# Designing a nanobody against an ABM domain-containing protein

The target is an ABM domain-containing protein from Pseudomonadota: MKHLIVSYAIKPDLVEENARLIRAVFDELNAQSPKGLRYAALRDDNGRFVHIVEQADGAPGLEEHASFRAFQKSFGDRCSARPEVRELAIIGAYAMMQDAAEYPAAG

The starting nanobody, numbered sequentially along its chain: QVQLVESGGALVQPGGSLRLSCAASGFSFSFFGSRWYRQAPGKEREWVAGMSSNGARTSYEDSVKGRFTISRDDARNTVYLQMNSLKPEDTAVYYCNVLAFGNYWGQGTQVTVSS

Folding the sequences together gives this model.
């Protein structure tokens, strides 16, 4: 298991477009349910985004998904500053990032 | 921060071989696919070869198939391009590329194939 954190700020005019592109990625991932990938994306009110990616050794990465490639297209042009990308070692995690989408949505 | 540094470019004779290296810092190549591009004088940068993040898929531009091989050493966090049977038309600056959260390029390494 490898862990990556990405942090960046998006130009104010493009914040909602960036969020839309990210949402399309999660729509595809939730539909396909790929193995060996856990992924969360977070934003604040000021156009800053954080992505947390956990990837099993040998698993296909995010680049295998058309929606992620679409998100990456012109990504640098949307950023107001260079993204910070860091590979990290996990110390621990507890019940993080659960939301209603992890439960049956429709009875 | 993500940095990519190419090395190994040289002057070689037609029919010769050369291995290019691309060392990464700031992340592991196993997170994102890697690609080699090249740019000859007066021409647009063109894709040469690619490898998926897990290394399971490799692909090549038609003119280099059978002559060039992309590979990776995860322990050294380095991607290679082995170039065999070199031709004058392979003369170019070769660039390592990763498309991740950002489109990252190295500075390039010059390959010249001439007698």

All structures and binding outcomes here are computed predictions rather than measurements.

## CDR3 and the neighbouring loops

Does changing the nanobody's phenylalanine 101 to tyrosine and glycine 102 to phenylalanine improve or spoil predicted binding? Both sit in CDR3. Phe101 nestles among the target's Val6, His51, Phe68, Phe71 and Phe75, while Gly102 grazes Phe75.

It spoils it badly, and the mutant has no reliable pose. Tyrosine's hydroxyl may be hard to bury in this greasy pocket, or the added ring at 102 may crowd it.

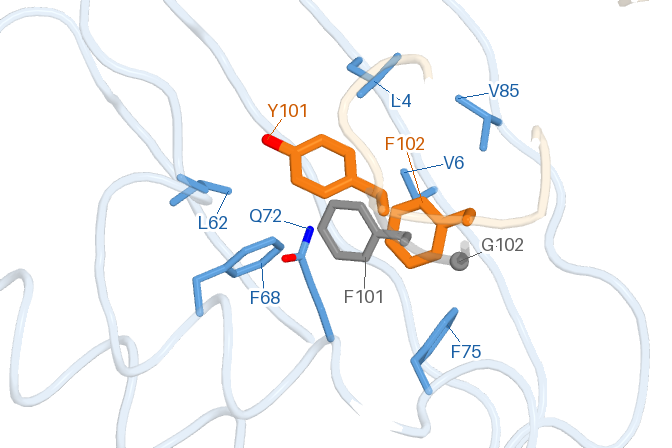
Phenylalanine 101 to tyrosine and glycine 102 to phenylalanine, with old side chains gray, new ones orange and target residues, including Val6, Phe68 and Phe75, blue. Throughout, dashed lines are the polar contacts of just the one model drawn; the description keeps to bonds found in a majority of the models.

How does predicted binding respond to phenylalanine 31 to serine with arginine 57 to asparagine? In CDR1, Phe31 lies across the target's Lys2, His3, Leu4, Gln55 and Glu87. In CDR2, Arg57 forms a salt bridge with the target's Glu64.

It is far weaker than for the working design, still the starting sequence. No convincing complex forms. Giving up a broad packing surface and a charge pair together is probably too costly.

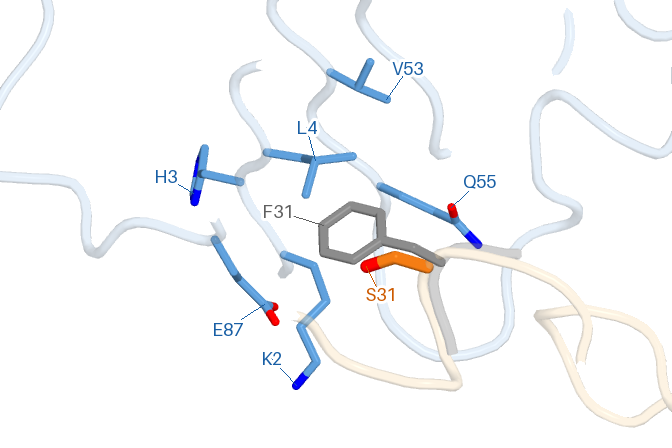
Phenylalanine 31 to serine beside the target's Lys2, Leu4 and Glu87.

Is a mutant with alanine 100 to glycine and phenylalanine 101 to tyrosine predicted to bind worse? The backbone of Ala100 hydrogen-bonds to the target's Gln72, just beside the pocket holding Phe101.

Yes, much worse, with no dependable placement on the target. Tyr101 is again a suspect, although glycine could also loosen the loop.

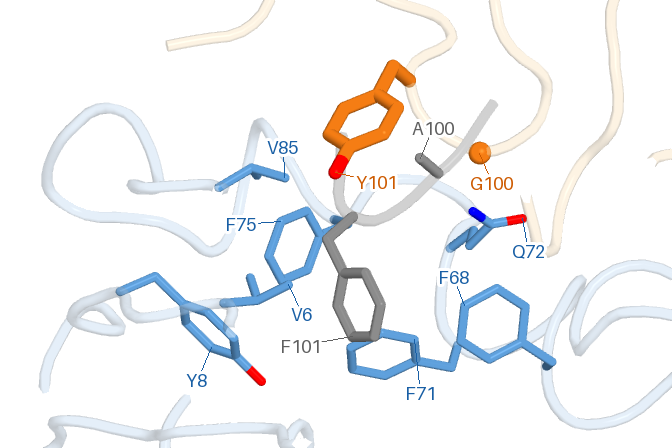
Alanine 100 to glycine and phenylalanine 101 to tyrosine near the target's Val6, Gln72 and Phe75.

## CDR1 and the target's strands

What do phenylalanine 31 to tryptophan and leucine 99 to lysine do to predicted binding? Phe31 covers the strand surface around the target's Leu4, and Leu99, in CDR3, rests against the target's Gln72.

They boost it, and this mutant becomes the working design. Trp31 keeps the old contacts, reaches the target's Val53 and hydrogen-bonds to Glu87. Lys99 only brushes Glu63 and Gln72. Elsewhere, the binder's Arg35 pairs with the target's Glu63 and its Tyr104 meets the target's Arg82, while Ser53 loses its bonds to Glu63 and Ser30 eases off Lys2. A larger ring with a hydrogen-bond donor plausibly suits this partly polar patch, though lysine may share the credit.

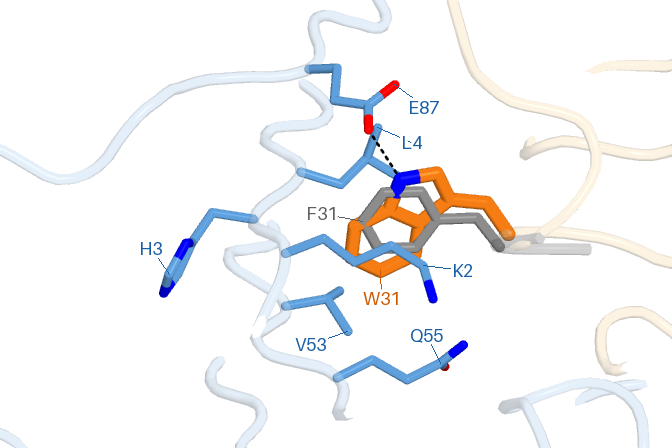
Phenylalanine 31 to tryptophan among the target's Leu4, Val53 and Glu87.

Which is predicted to bind more tightly, the working design or a mutant with phenylalanine 27 to threonine and phenylalanine 101 to tyrosine? Phe27, in CDR1, skims the target's Glu87. Phe101 fills its pocket and now also bonds to Gln72 through its backbone.

The working design, by a wide margin. The mutant finds no trustworthy pose. Tyr101 has now fared badly with different partners, suggesting that the pocket dislikes its hydroxyl.

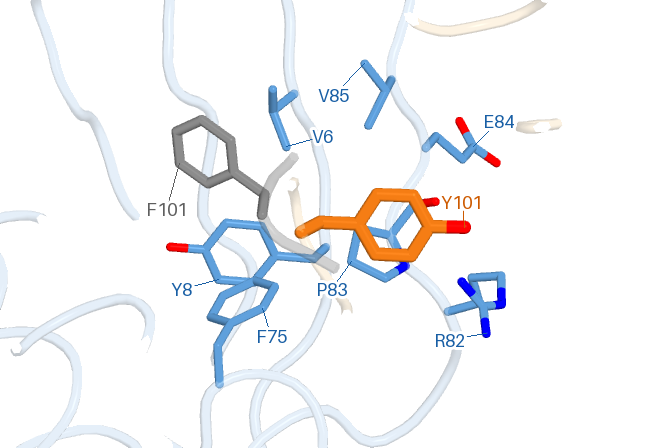
Phenylalanine 101 to tyrosine near the target's Val6, Tyr8 and Phe75.

Do tryptophan 31 to valine and glycine 33 to asparagine help or harm predicted binding? Trp31 spans the target's strands from Lys2 to Glu87, and the backbone of Gly33 bonds to the target's Glu63.

They seem to do neither, so the working design stays. Val31 packs only against Lys2, while Asn33 keeps the backbone bond and also leans on Glu63. The binder's Ala100 regains its bond to Gln72, and Arg35 loses its salt bridge. The gains may offset the lost ring; evidently an aromatic at 31 is not indispensable.

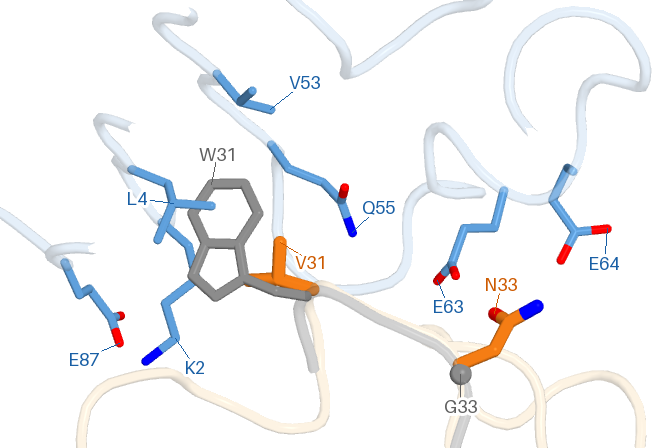
Tryptophan 31 to valine and glycine 33 to asparagine, with the target's Lys2, Leu4 and Glu63.

How does a mutant with phenylalanine 27 to isoleucine and serine 30 to threonine compare? Both CDR1 residues make only glancing contact, Phe27 with the target's Glu87 and Ser30 with its Lys2 and Gln55.

It is predicted to bind more tightly and becomes the working design. Ile27 packs against the target's Leu4, while Thr30 stays as peripheral as serine was. The binder's Ser28 loses its side-chain bond to Glu87 but keeps the backbone one. The new hydrophobic contact is a likely explanation, although threonine could help shape the loop.

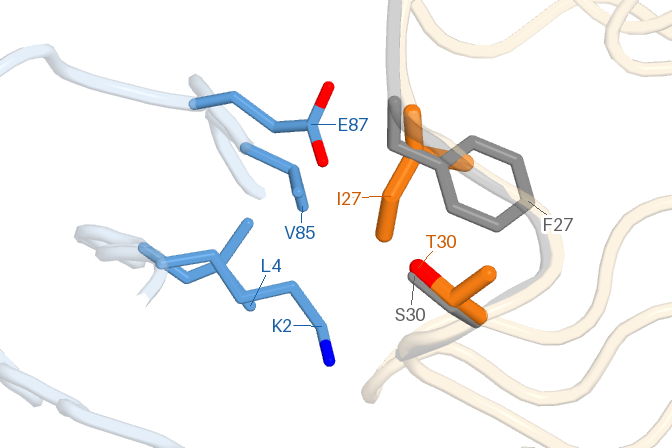
Phenylalanine 27 to isoleucine and serine 30 to threonine near the target's Lys2, Leu4 and Glu87.

## The aromatic side chains and the loop edges

Is predicted binding worse with serine 28 to isoleucine and phenylalanine 101 to leucine? Ser28 holds the target's Glu87 through its backbone, and the pocket around Phe101 now includes the target's Tyr8.

Yes, far worse, and the complex is too uncertain to read. Leucine is hydrophobic but may be a poor stand-in for a flat ring among aromatic neighbours. Ile28 could also disturb CDR1.

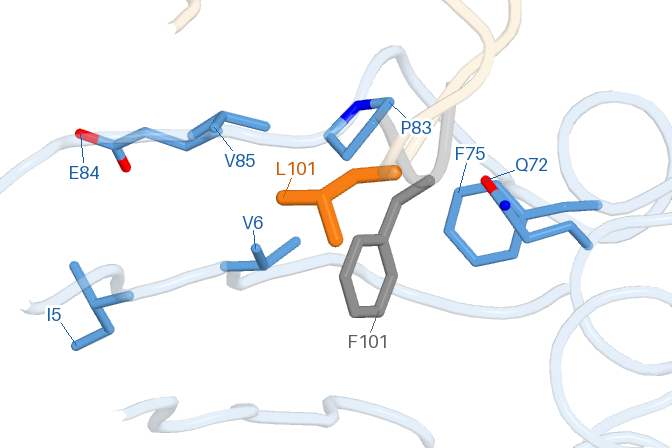
Phenylalanine 101 to leucine beside the target's Val6, Gln72 and Phe75.

What is the effect of phenylalanine 32 to glycine with phenylalanine 101 to leucine? Phe32, in CDR1, touches the target's Leu4, Glu63 and Phe68, the last of which also meets the binder's Phe101.

Predicted binding erodes sharply, leaving no credible pose. Removing both rings probably strips much of the interface's hydrophobic core.

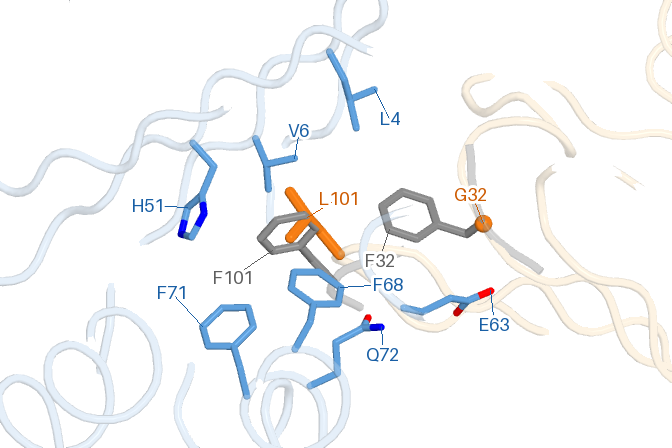
Phenylalanine 32 to glycine and phenylalanine 101 to leucine around the target's Leu4, Phe68 and Phe71.

Which should bind more tightly, the working design or a mutant with glycine 26 to arginine and tyrosine 104 to proline? Gly26, at the start of CDR1, lightly touches the target's Val85. Tyr104, at the end of CDR3, lies against its Arg82.

The working design is strongly favored in the prediction, and the mutant never settles into a clear pose. These modest contacts hardly explain so large a drop. Losing a flexible glycine or adding a rigid proline may distort the loops.

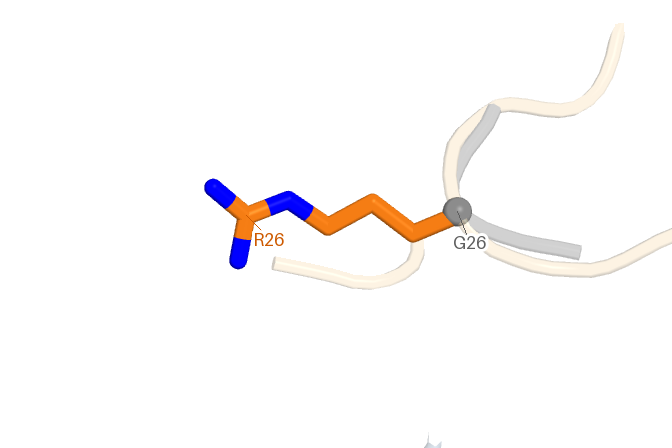
A close-up of glycine 26 to arginine in the nanobody.

Do phenylalanine 32 to tryptophan and asparagine 54 to aspartate improve or spoil predicted binding? Phe32 sits against the target's Leu4, Glu63 and Phe68. Asn54, in CDR2, packs on the target's Gly58 and bonds to its backbone.

They spoil it, and the nanobody docks differently. Trp32 now meets the target's Val6, Phe75, Pro83 and Val85, while Asp54 just reaches Arg82. Tryptophan may be too big for the original site, and aspartate lacks asparagine's hydrogen-bond donor.

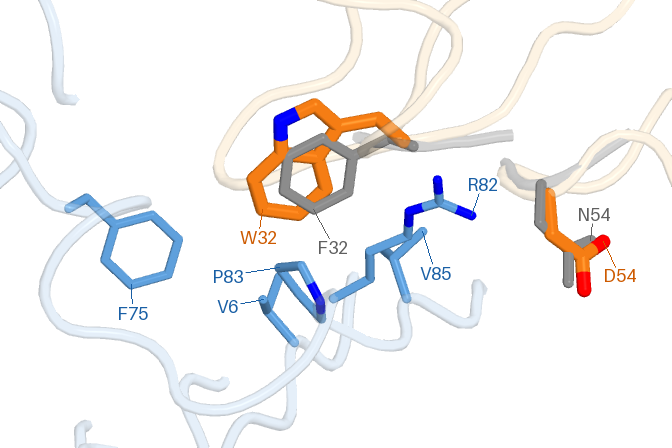
Phenylalanine 32 to tryptophan and asparagine 54 to aspartate, with the target's Val6, Phe75 and Arg82.

How does the nanobody fare with threonine 30 to glutamate and phenylalanine 101 to tryptophan? Thr30 grazes the target's Lys2 and Gln55, while Phe101 occupies the aromatic pocket.

It is predicted to bind far more weakly, in a different pose. Glu30 forms a salt bridge and a backbone bond with the target's Arg82. Trp101 still finds the pocket but loses Tyr8 and the backbone bond to Gln72. The larger ring, the new charge or both may pull the other loops out of place.

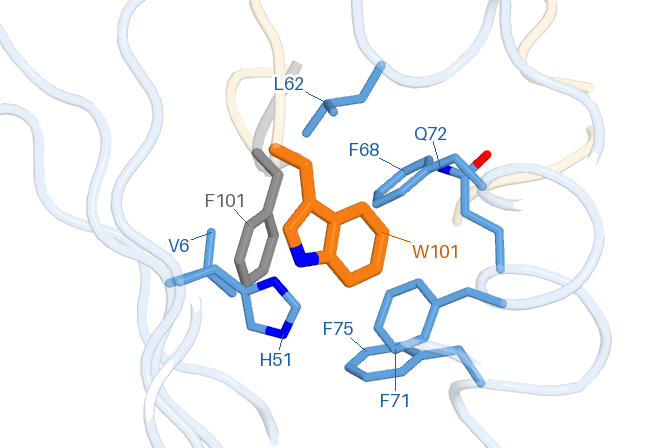
Phenylalanine 101 to tryptophan among the target's His51, Phe68, Phe71 and Phe75.

## Around the target's Glu63 and Leu4

Is a mutant with glycine 33 to proline and asparagine 103 to aspartate predicted to bind worse? Gly33 makes a backbone bond to the target's Glu63, and Asn103, in CDR3, brushes its Arg82.

No, it is better, and it becomes the working design. Pro33 cannot donate that bond but packs against Glu63, while Asp103 makes no lasting target contact. The binder's Ser53 recovers its bonds to Glu63, and Lys99 settles onto Gln72. In exchange, the binder's Val2 leaves the target's Val85, Arg35 loses its salt bridge and Phe101 its backbone bond. Proline may steady CDR1 in a useful shape, though aspartate's role is untested on its own.

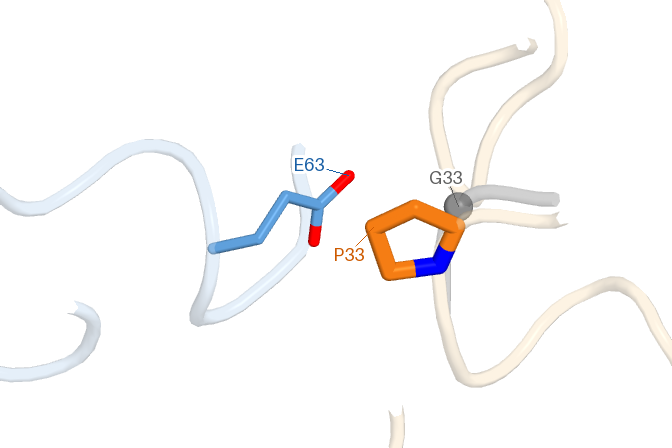
Glycine 33 to proline beside the target's Glu63.

How do glycine 26 to serine and proline 33 to isoleucine change predicted binding? Gly26 sits lightly by the target's Val85, and Pro33 rests on its Glu63.

They erode it. Ser26 grazes the target's Glu87, and Ile33 still packs on Glu63, so the contacts explain little. Loop shape may matter more, since glycine and proline both have unusual backbone preferences.

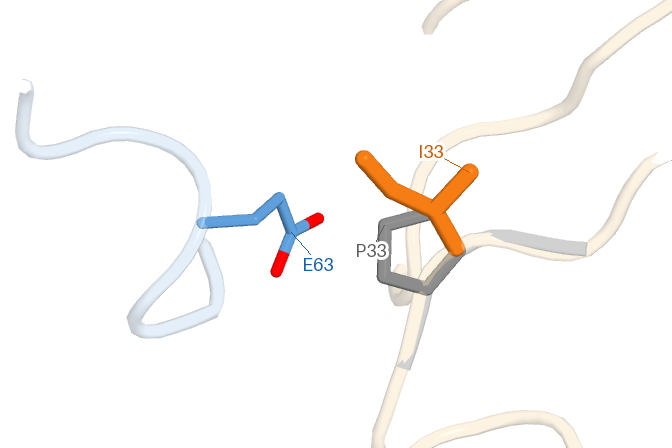
Proline 33 to isoleucine beside the target's Glu63.

Which has the tighter predicted binding, the working design or a mutant with isoleucine 27 to tyrosine and glycine 102 to tryptophan? Ile27 packs against the target's Leu4, and Gly102 only skims its Phe75.

The working design does. Trp102 spreads over the target's Phe75, Gly76, Cys79, Arg82 and Pro83, but Tyr27 gives up Leu4 and barely reaches Glu87. More contact is no guarantee of progress: losing Leu4 may outweigh it, or tryptophan may strain CDR3.

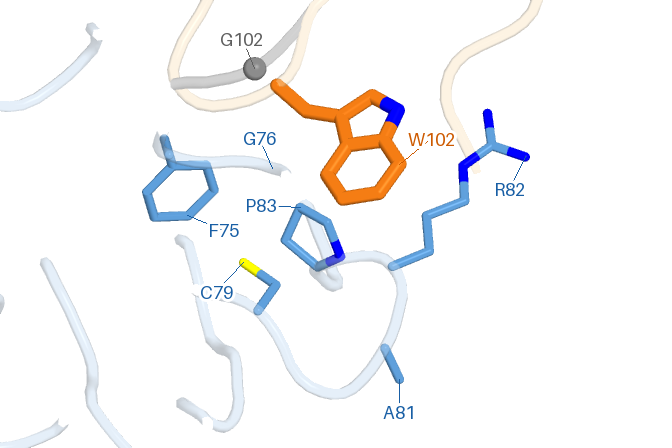
Glycine 102 to tryptophan near the target's Phe75, Arg82 and Pro83.

Do isoleucine 27 to valine and serine 52 to threonine help or harm predicted binding? Ile27 touches the target's Leu4, while Ser52, in CDR2, is at the fringe of its Glu63 and Glu64.

Apparently neither, and the working design is kept. Val27 shifts to the target's Val85 and Glu87, the binder's Val2 returns to Val85, and Thr52 behaves much like serine. A small branched side chain at 27 seems able to find alternative packing.

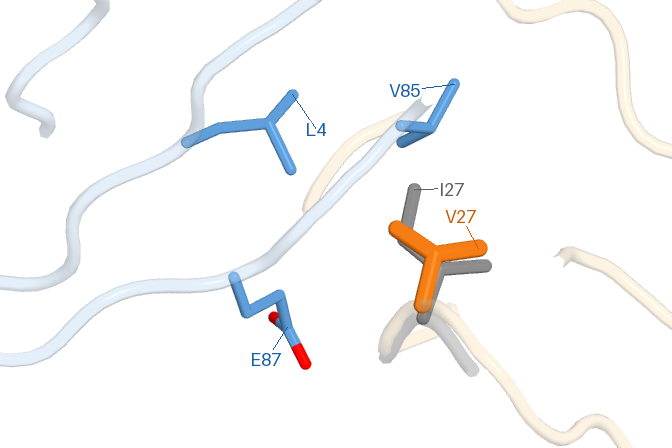
Isoleucine 27 to valine near the target's Leu4, Val85 and Glu87.

How does a mutant with isoleucine 27 to phenylalanine and serine 28 to threonine compare? Ile27 lies on the target's Leu4, and the backbone of Ser28 bonds to its Glu87.

It is predicted to bind much more weakly. The pose changes, and neither new residue keeps steady contact with the target. Phe27 was compatible with the original pose in earlier designs, so the cause may be Thr28, or a poor fit between phenylalanine and the since-altered loop.

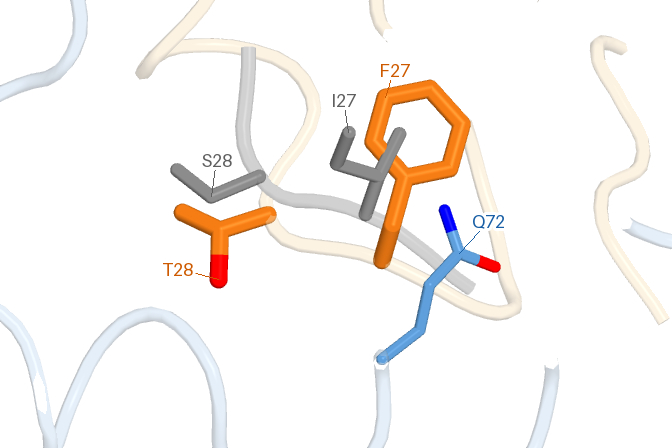
Isoleucine 27 to phenylalanine and serine 28 to threonine, with the target's Gln72.

## What this target wants

The best design overall carries phenylalanine 27 to isoleucine, serine 30 to threonine, phenylalanine 31 to tryptophan, glycine 33 to proline, leucine 99 to lysine and asparagine 103 to aspartate. It is predicted to bind far better than the starting nanobody, with a confidently modelled interface.

Its sequence is: QVQLVESGGALVQPGGSLRLSCAASGISFTWFPSRWYRQAPGKEREWVAGMSSNGARTSYEDSVKGRFTISRDDARNTVYLQMNSLKPEDTAVYYCNVKAFGDYWGQGTQVTVSS

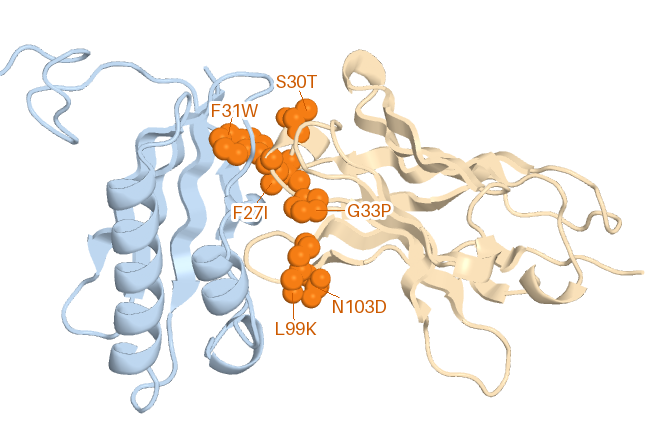
The final complex, with the target pale blue, the nanobody pale orange and side chains that differ from the start as orange spheres.

Above all, the predictions favor phenylalanine at binder position 101, in the pocket formed by the target's Val6, Tyr8, His51, Phe68, Phe71 and Phe75. Every mutant with tyrosine, leucine or tryptophan there fared far worse, although each carried a second substitution.

In CDR1, they favor a branched aliphatic residue at 27, tryptophan at 31 and phenylalanine at 32, gathered around the target's Leu4, plus proline at 33 against its Glu63. Valine at 31 is tolerated alongside asparagine at 33.

Polar contacts complete the preferred interface. The binder's Ser28 backbone holds the target's Glu87, Ser53 bonds to Gly61 and Glu63, Asn54 bonds to Gly58, and Arg57 pairs with Glu64. The backbones of the binder's Lys99 and Ala100 both engage the target's Gln72.

With the caveat that every substitution came paired, the predictions argue against replacing the binder's Gly26, putting bulky rings at 27 or 102, resizing Phe32 or placing proline at 104. They also discourage trading the established pose for new contacts around the target's Arg82.